# Fitting a nanobody to a BON domain

A protein surface that mixes charged, polar and hydrophobic groups poses an awkward chemical problem. A binder gains from covering the greasy parts, but every polar group it buries loses its water and needs a new partner. Here that surface belongs to a BON domain protein from Gimesia, possibly just one domain of it, and the binder is a nanobody. All structures and binding effects described here are computed, not measured.

Target sequence: MKLQGEIKTELFSNSDHQLVAQVKRVLQSSGYAPLAKVRVFAEEGKVCLEGEVPTYFMKQLAQTRVLPIEGVRRLTNELNVDRQYHHFT

Starting nanobody: QVQLQESGGGLVQAGGSLRLSCAASGYDISNDFVAWYRQAPGKEREFVAAIQPDGSAFYADSVKGRFTISRDNAKNTVYLQMNSLKPEDTAVYYCAALEQSGNTYDRYWGQGTQVTVSS

In silico complex, binder last:
Amino acid sequence: MKLQGEIKTELFSNSDHQLVAQVKRVLQSSGYAPLAKVRVFAEEGKVCLEGEVPTYFMKQLAQTRVLPIEGVRRLTNELNVDRQYHHFT
Amino acid sequence: QVQLQESGGGLVQAGGSLRLSCAASGYDISNDFVAWYRQAPGKEREFVAAIQPDGSAFYADSVKGRFTISRDNAKNTVYLQMNSLKPEDTAVYYCAALEQSGNTYDRYWGQGTQVTVSS
């Protein structure tokens, strides 16, 4: 992206950092270990979830827990379902 | 373009009931995750209830047992049945839908409908 350099220079803002922390807390409080290990990225309300989960249920649960967070304007769910999930991949 | 219109708000006595509607246009409701939020004056907007395309529903603790979210595919509409209303349920109620494009869900908001519960 370019706008004479200004927009491209945006780093994580304090609000982006706070949103990432909130999403991680929500996923950690779910009680499912794979959700606590999901990688979370956020920029201006655009949240991306990455990682592996053992079931489609957990992929959907992650989404269900994150979407109620008001600061989430967009969610990209990049979680991969791997039924042979072992936390070494 | 996804468009959402809430209706069904109004003034009701404590203990009463209301049914809110969220009519969607521009997409098939069966493909959407739809949620209700509410915002009281001077407070942050808070989650109330959500329904997934498969009909699975979940609720904020403060409304469990009193509110029921449902979907009518023939009318492309999501409902929030609110029973046993309390003055603390007074708020503007907003529906929000998530339009899916691949792995991305974009949130769209309705305009809101006022619910006022008198004691």
């Amino acid at each position: 992206m370019k706008l004479q350099g200004e927009i491209k220079t945006e780093l994580f803002s304090n609000s982006d950092h706070q949103l990432v922390a909130q999403v991680k807390r929500v996923l950690q409080s779910s009680g499912y270990a794979p959700l606590a290990k999901v990688r979370v990225f956020a920029e201006e309300g655009k949240v991306c979830l990455e990682g592996e989960v053992p079931t489609y249920f957990m992929k959907q649960l992650a989404q269900t827990r994150v979407l109620p967070i008001e600061g989430v304007r967009r969610l990209t769910n990049e979680l991969n379902v791997d039924r042979q999930y072992h936390h070494f991949t | 373009q996804v468009q959402l219109q809430e209706s069904g708000g109004g003034l009701v006595q404590a203990g009463g009931s209301l049914r809110l509607s969220c009519a969607a246009s521009g997409y098939d409701i069966s493909n959407d995750f739809v949620a209700w939020y509410r915002q009281a004056p001077g407070k942050e907007r808070e989650f109330v209830a959500a329904i997934q395309p498969d009909g699975s529903a979940f609720y904020a603790d403060s409304v469990k047992g009193r509110f029921t979210i449902s979907r009518d595919n023939a009318k492309n509409t999501v409902y929030l049945q609110m029973n046993s209303l309390k003055p603390e349920d007074t708020a503007v109620y907003y529906c929000a839908a998530l339009e899916q494009s691949g792995n991305t869900y974009d949130r769209y908001w309705g305009q809101g409908t006022q619910v006022t519960v008198s004691s």

Residues are numbered sequentially along each chain, without an antibody numbering scheme. All mutations are in the nanobody, and each variant is built from and compared with the best design so far. The starting design has no reliably predicted position on the target.

## 1. What does Y105W do?

Y105 in the CDR3 loop, whose contacts are unknown, becomes a larger aromatic residue. The mutation is predicted to be neutral. The nanobody's placement remains uncertain, and the starting design stays.

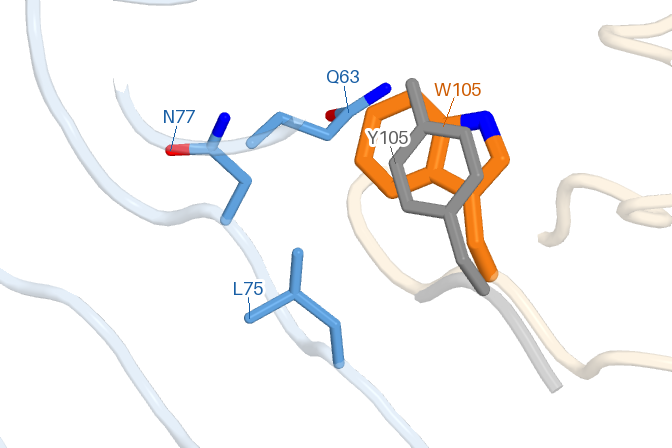
Y105W near target Q63, L75 and N77, with the old side chain in gray, the new one in orange and target residues in blue. Only one of the repeated predictions is pictured each time, with dashes for its possible hydrogen bonds; the description keeps to bonds found in a majority of the models.

## 2. How do L98I and D106Y fare together?

These CDR3 mutations move a branch point at 98 and replace an acid with a ring at 106, neither with known contacts. The pair is predicted to be deleterious and is dropped. No dependable pose emerges to explain why.

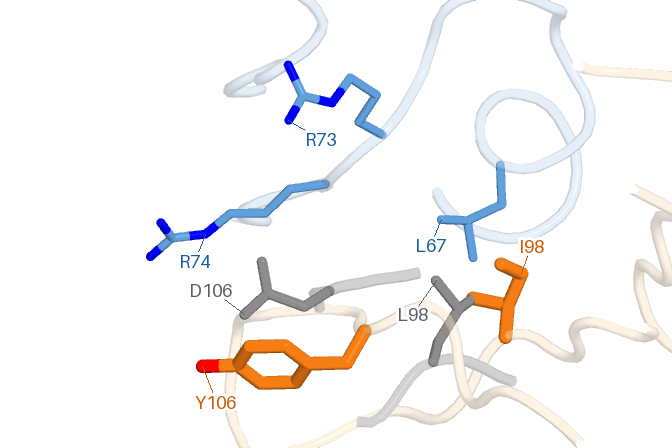
L98I and D106Y with target L67, R73 and R74.

## 3. What about Y105R with D106S?

Still without contacts to go on, this variant adds a positive charge to CDR3 and removes a negative one. It is predicted to destabilize the complex. The binding geometry stays unresolved, and so does the cause.

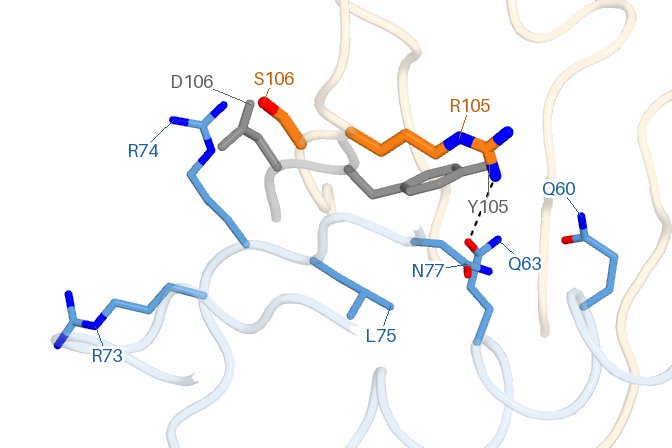
Y105R and D106S with target Q60, Q63, R73, R74, L75 and N77.

## 4. What happens when F58Q accompanies Y105W?

Y105W returns alongside a swap from aromatic to polar at F58 in CDR2; neither old residue has an established partner. The combination is predicted to be beneficial and becomes the best design so far.

A credible pose now appears. W105 lies against target Q63, L67 and L75, and its backbone hydrogen-bonds to that of L75. Q58 only grazes target T64 and P68. Since Y105W alone is neutral, F58Q evidently matters, though whether it needs the tryptophan is untested.

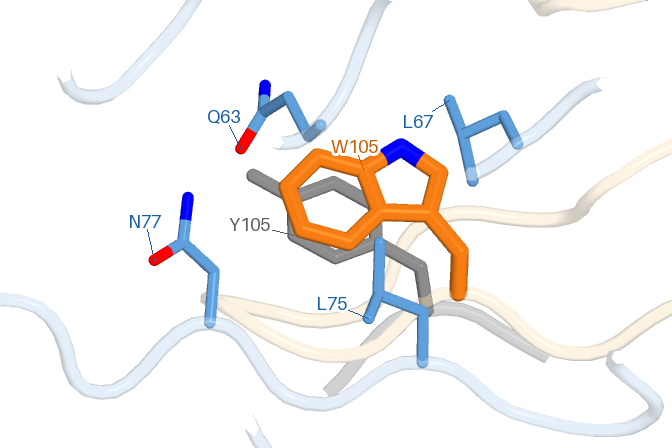
Y105W with target Q63, L67, L75 and N77.

## 5. What is the effect of R107T?

R107 in CDR3 hydrogen-bonds to the backbone of target L67, I69 and V72. It also rests against target R73, pairing with it backbone to backbone. Threonine here is predicted to be strongly deleterious, and the pose becomes uncertain. It is probably too short to reach the carbonyl oxygens that arginine can serve.

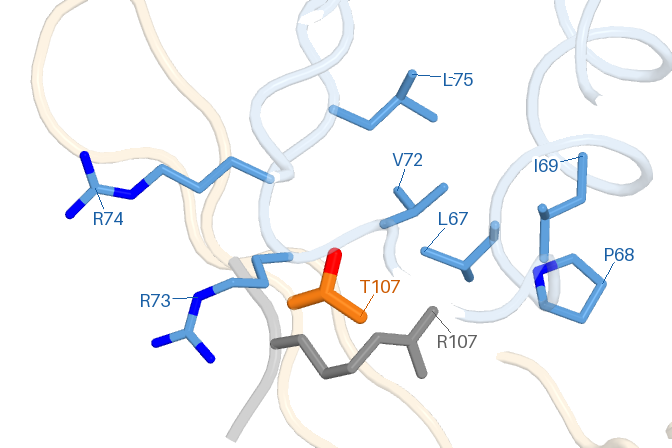
R107T with target L67, P68, I69 and V72 through L75.

## 6. How does T104Y change things?

T104 in CDR3 touches target R74 and hydrogen-bonds to target T76. Tyrosine is predicted to destabilize the complex severely, leaving no trustworthy placement. Both residues carry a hydroxyl, but tyrosine holds it much farther out, on a ring that may not fit beside the target strand.

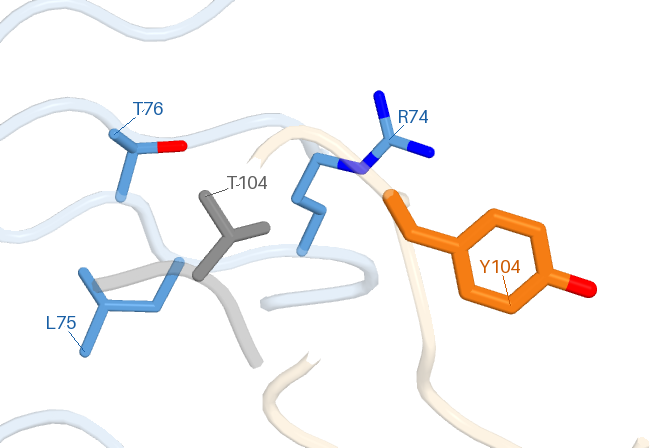
T104Y, overlaid on the earlier design's pose, with target R74, L75 and T76.

## 7. What comes of Q58L and W105I?

Aliphatic side chains replace Q58, which brushes target T64 and P68, and W105, which covers target Q63, L67 and L75. Together they are predicted to be highly deleterious. The model no longer settles on a pose. Losing the broad indole ring is a plausible cause, but the two effects cannot be separated.

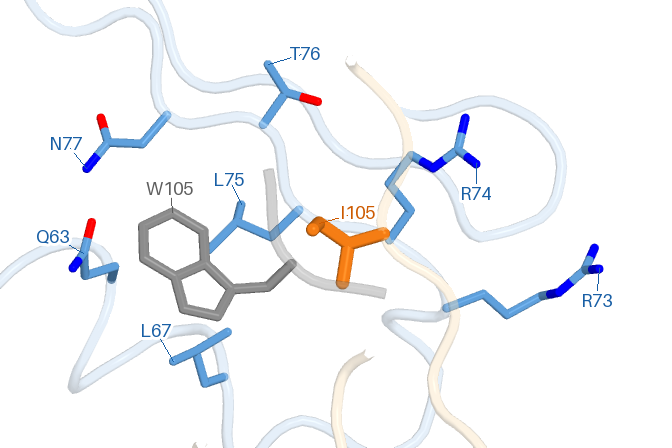
W105I, overlaid on the earlier design's pose, with target Q63, L67 and R73 through N77.

## 8. Where do F33I and Q52R lead?

F33 in CDR1 sits against target L67 and P68, while Q52 in CDR2 touches target T64 and hydrogen-bonds to its backbone. Mutating both is predicted to destabilize the complex greatly, and no clear pose survives. Isoleucine may cover the hydrophobic patch poorly, arginine may crowd the helix, or both.

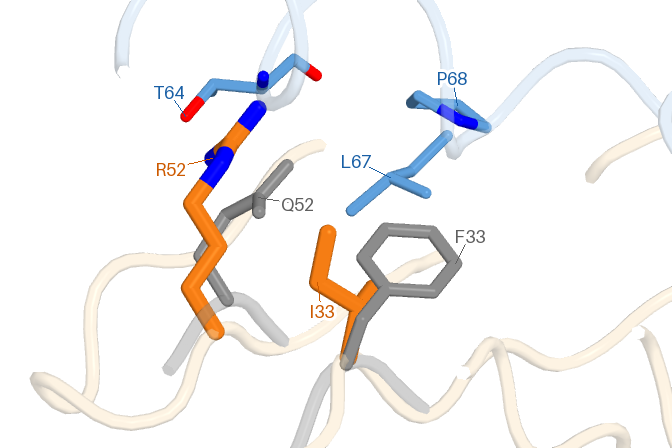
F33I and Q52R, overlaid on the earlier design's pose, with target T64, L67 and P68.

## 9. What does L98V do?

L98 in CDR3 contacts target L67, and valine is one carbon smaller. This mutation is predicted to be strongly deleterious. The nanobody loses its defined placement, perhaps because valine falls short of the target leucine.

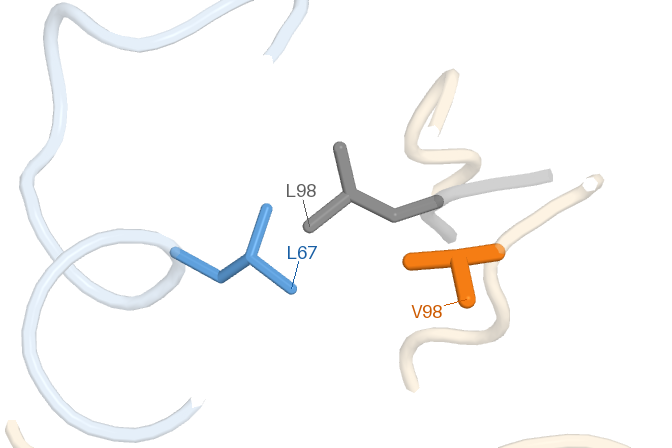
L98V with target L67.

## 10. What does L98F do?

The same leucine, against target L67, now becomes aromatic. Phenylalanine is predicted to stabilize the complex greatly and is carried forward.

F98 still contacts target L67, and its ring probably fills the space more completely, which fits the result with valine. Nearby, R107 trades a hydrogen bond to the backbone of target L67 for one to that of E70. Q52 loses its bond to the target T64 backbone, and W105 no longer leans on target L75.

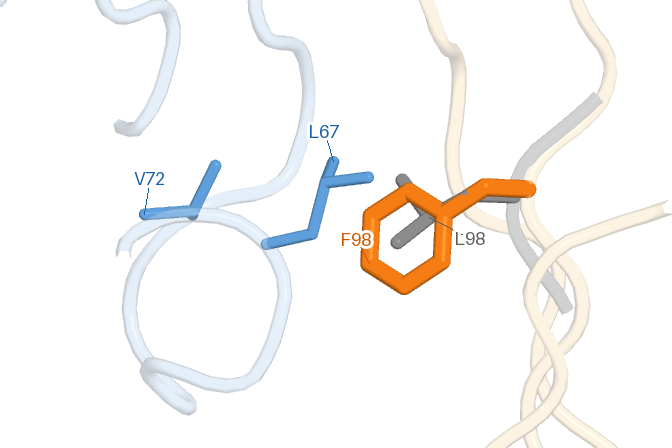
L98F with target L67 and V72.

## 11. Does P53A matter?

P53 in CDR2 has no persistent contact with the target. Alanine is predicted to be beneficial and joins the best design so far. A53 makes no lasting contact either, but its neighbor Q52 gains a hydrogen bond to target T64. Removing proline's constraint may let the loop adjust.

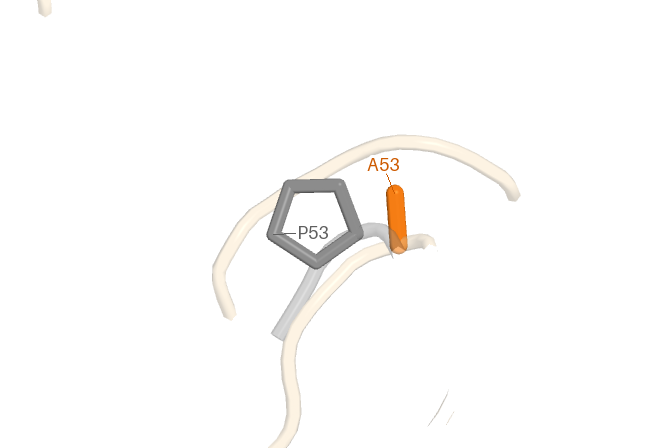
P53A, with no target residue close enough to draw.

## 12. How do N103T and D106N fare?

In CDR3, N103 nestles against target N77, pairs with its backbone, and makes further hydrogen bonds to that backbone and to target E78. D106 lies against target R74 in a salt bridge. The double mutation is predicted to be highly deleterious.

T103 keeps the backbone pairing and the bond to target E78, but loses the other N77 contacts. N106 offers target R74 only a hydrogen bond. W105 also slips off target L67, although R107 gains bonds to the backbone of target L67 and I69. The lost charge pair, the looser fit at 103, or both could be responsible.

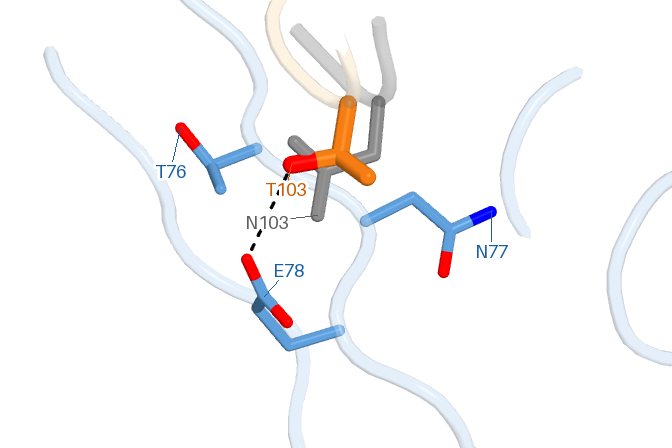
N103T with target T76, N77 and E78.

## 13. What happens with W105T?

W105 now rests on target Q63 and L67 and pairs with the target L75 backbone. The smaller threonine is predicted to destabilize the complex sharply. It retains the L67 and L75 contacts and hydrogen-bonds to Q63, but N103 loses its packing and a hydrogen bond at target N77. Tryptophan's bulk may help seat the neighboring stretch of CDR3.

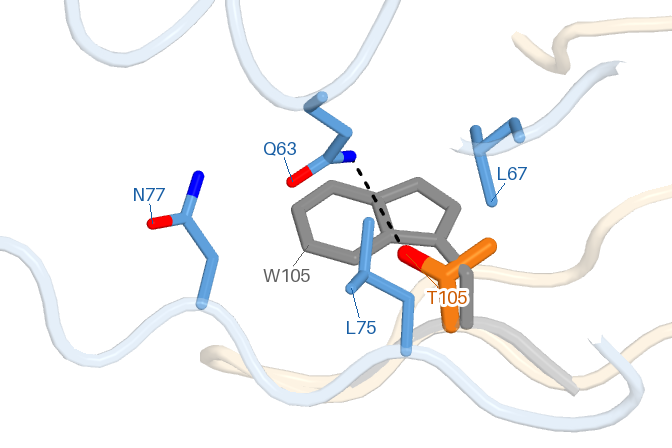
W105T with target Q63, L67, L75 and N77.

## 14. What happens with W105E?

Here an acid replaces the ring lying on target Q63 and L67. Glutamate is predicted to be strongly deleterious. Its contacts mirror threonine's, including the bond to target Q63 and the losses at binder N103. A polar bond seems a poor substitute for a broad aromatic face.

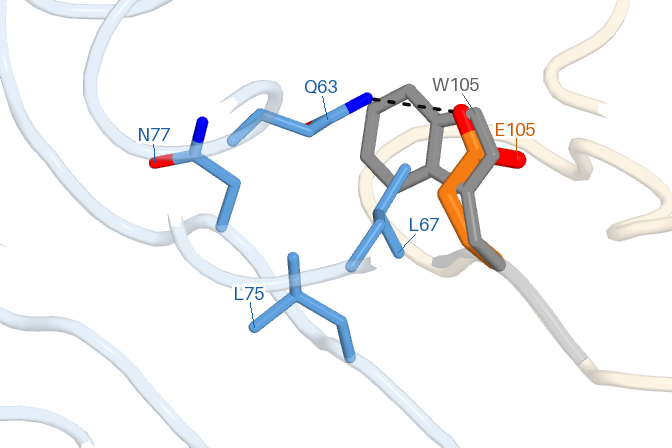
W105E with target Q63, L67, L75 and N77.

## 15. What is the effect of D32M with Q52E?

D32 in CDR1 has no consistent target partner, while Q52 touches and hydrogen-bonds to target T64. This pair is predicted to stabilize the complex, and both mutations are kept.

M32 also lacks a steady contact, and E52 stays against target T64 without the hydrogen bond. Elsewhere, F33 reaches target T64, and framework R45 forms a salt bridge with target E70. The gain may come from a shift in how the nanobody sits, and neither mutation can be credited alone.

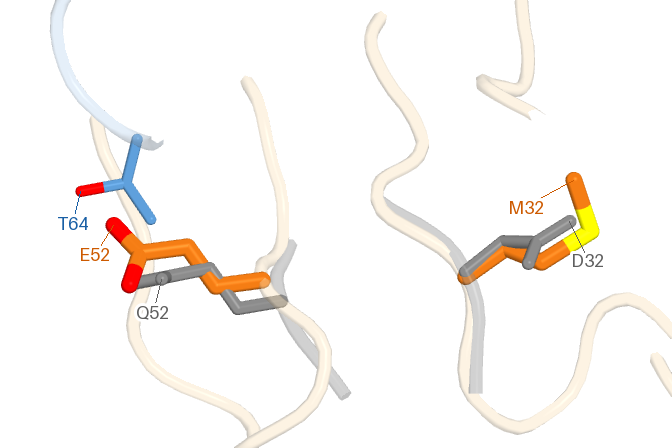
D32M and Q52E with target T64.

## 16. How does R107F fare?

R107 now hydrogen-bonds to the backbone of target E70 and V72 while still lying paired with target R73. Phenylalanine is predicted to destabilize the complex severely. No reliable pose remains, probably because the ring supplies bulk without hydrogen-bond donors.

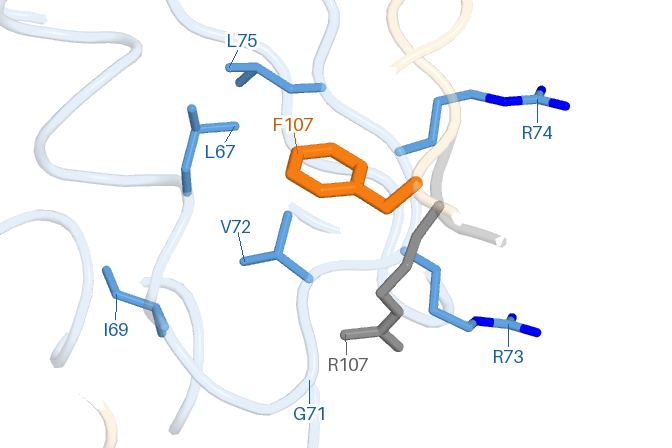
R107F with target L67, I69 and G71 through L75.

## 17. What about R107Q?

A neutral amide replaces the same arginine, the partner of target E70, V72 and R73. The change is predicted to be highly deleterious, and the placement again becomes unclear. Glutamine can donate hydrogen bonds, so arginine's reach, charge or forked tip seems to be what counts.

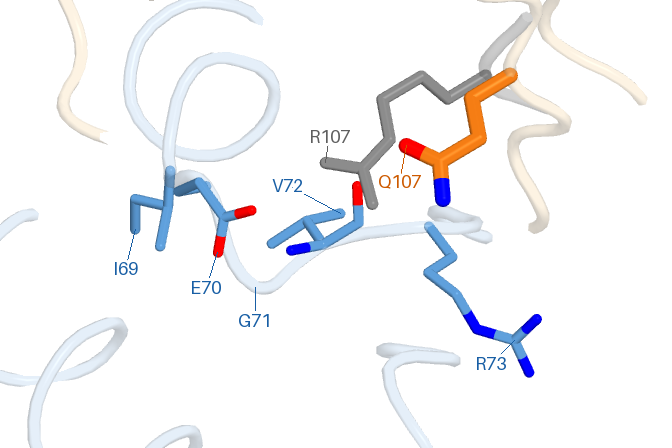
R107Q, overlaid on the earlier design's pose, with target I69 through R73.

## What this target wants from a binder

The best design overall is variant 15, carrying D32M, Q52E, P53A, F58Q, L98F and Y105W. It has a confidently modelled interface and is predicted to form a far more stable complex than the start.

Final nanobody: QVQLQESGGGLVQAGGSLRLSCAASGYDISNMFVAWYRQAPGKEREFVAAIEADGSAQYADSVKGRFTISRDNAKNTVYLQMNSLKPEDTAVYYCAAFEQSGNTWDRYWGQGTQVTVSS

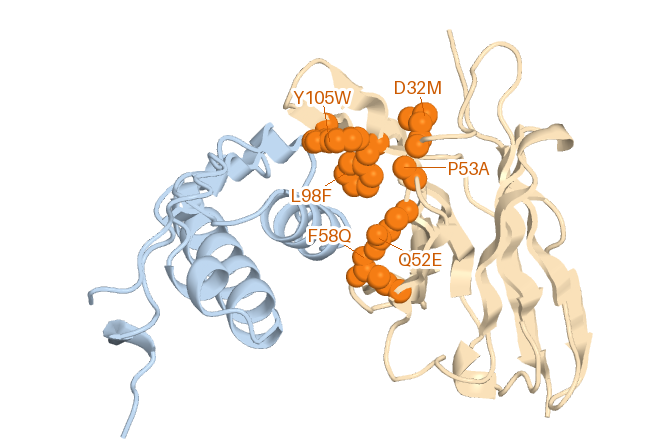
The final complex, with the target in pale blue, the binder in pale orange and side chains that differ from the start as orange spheres.

The predictions favor aromatic cover for target L67 and P68. Binder F33, F98 and W105 gather around L67, while F33 and framework Y37 and F47 meet P68. The evidence is clearest for phenylalanine at 98 and tryptophan at 105; the framework contacts are untested by mutation.

They also favor a CDR3 that runs alongside the target backbone, with binder N103, W105 and R107 pairing with target N77, L75 and R73. Position 107 calls for arginine to engage the backbone of target E70 and V72, and 104 suits a compact threonine beside target T76. Asparagine at 103 and an acid at 106, facing target R74, are supported only as a pair.

Around this core, binder E52 and Q58 meet target T64, and binder R45 pairs with target E70. Glutamine is preferred to phenylalanine at 58 when W105 is present, and alanine to proline at 53 despite the lack of direct contact.

The predictions argue against shrinking 98 or 105, putting a bulky ring at 104, or replacing R107. Even a new hydrogen bond at 105 does not make up for losing the tryptophan.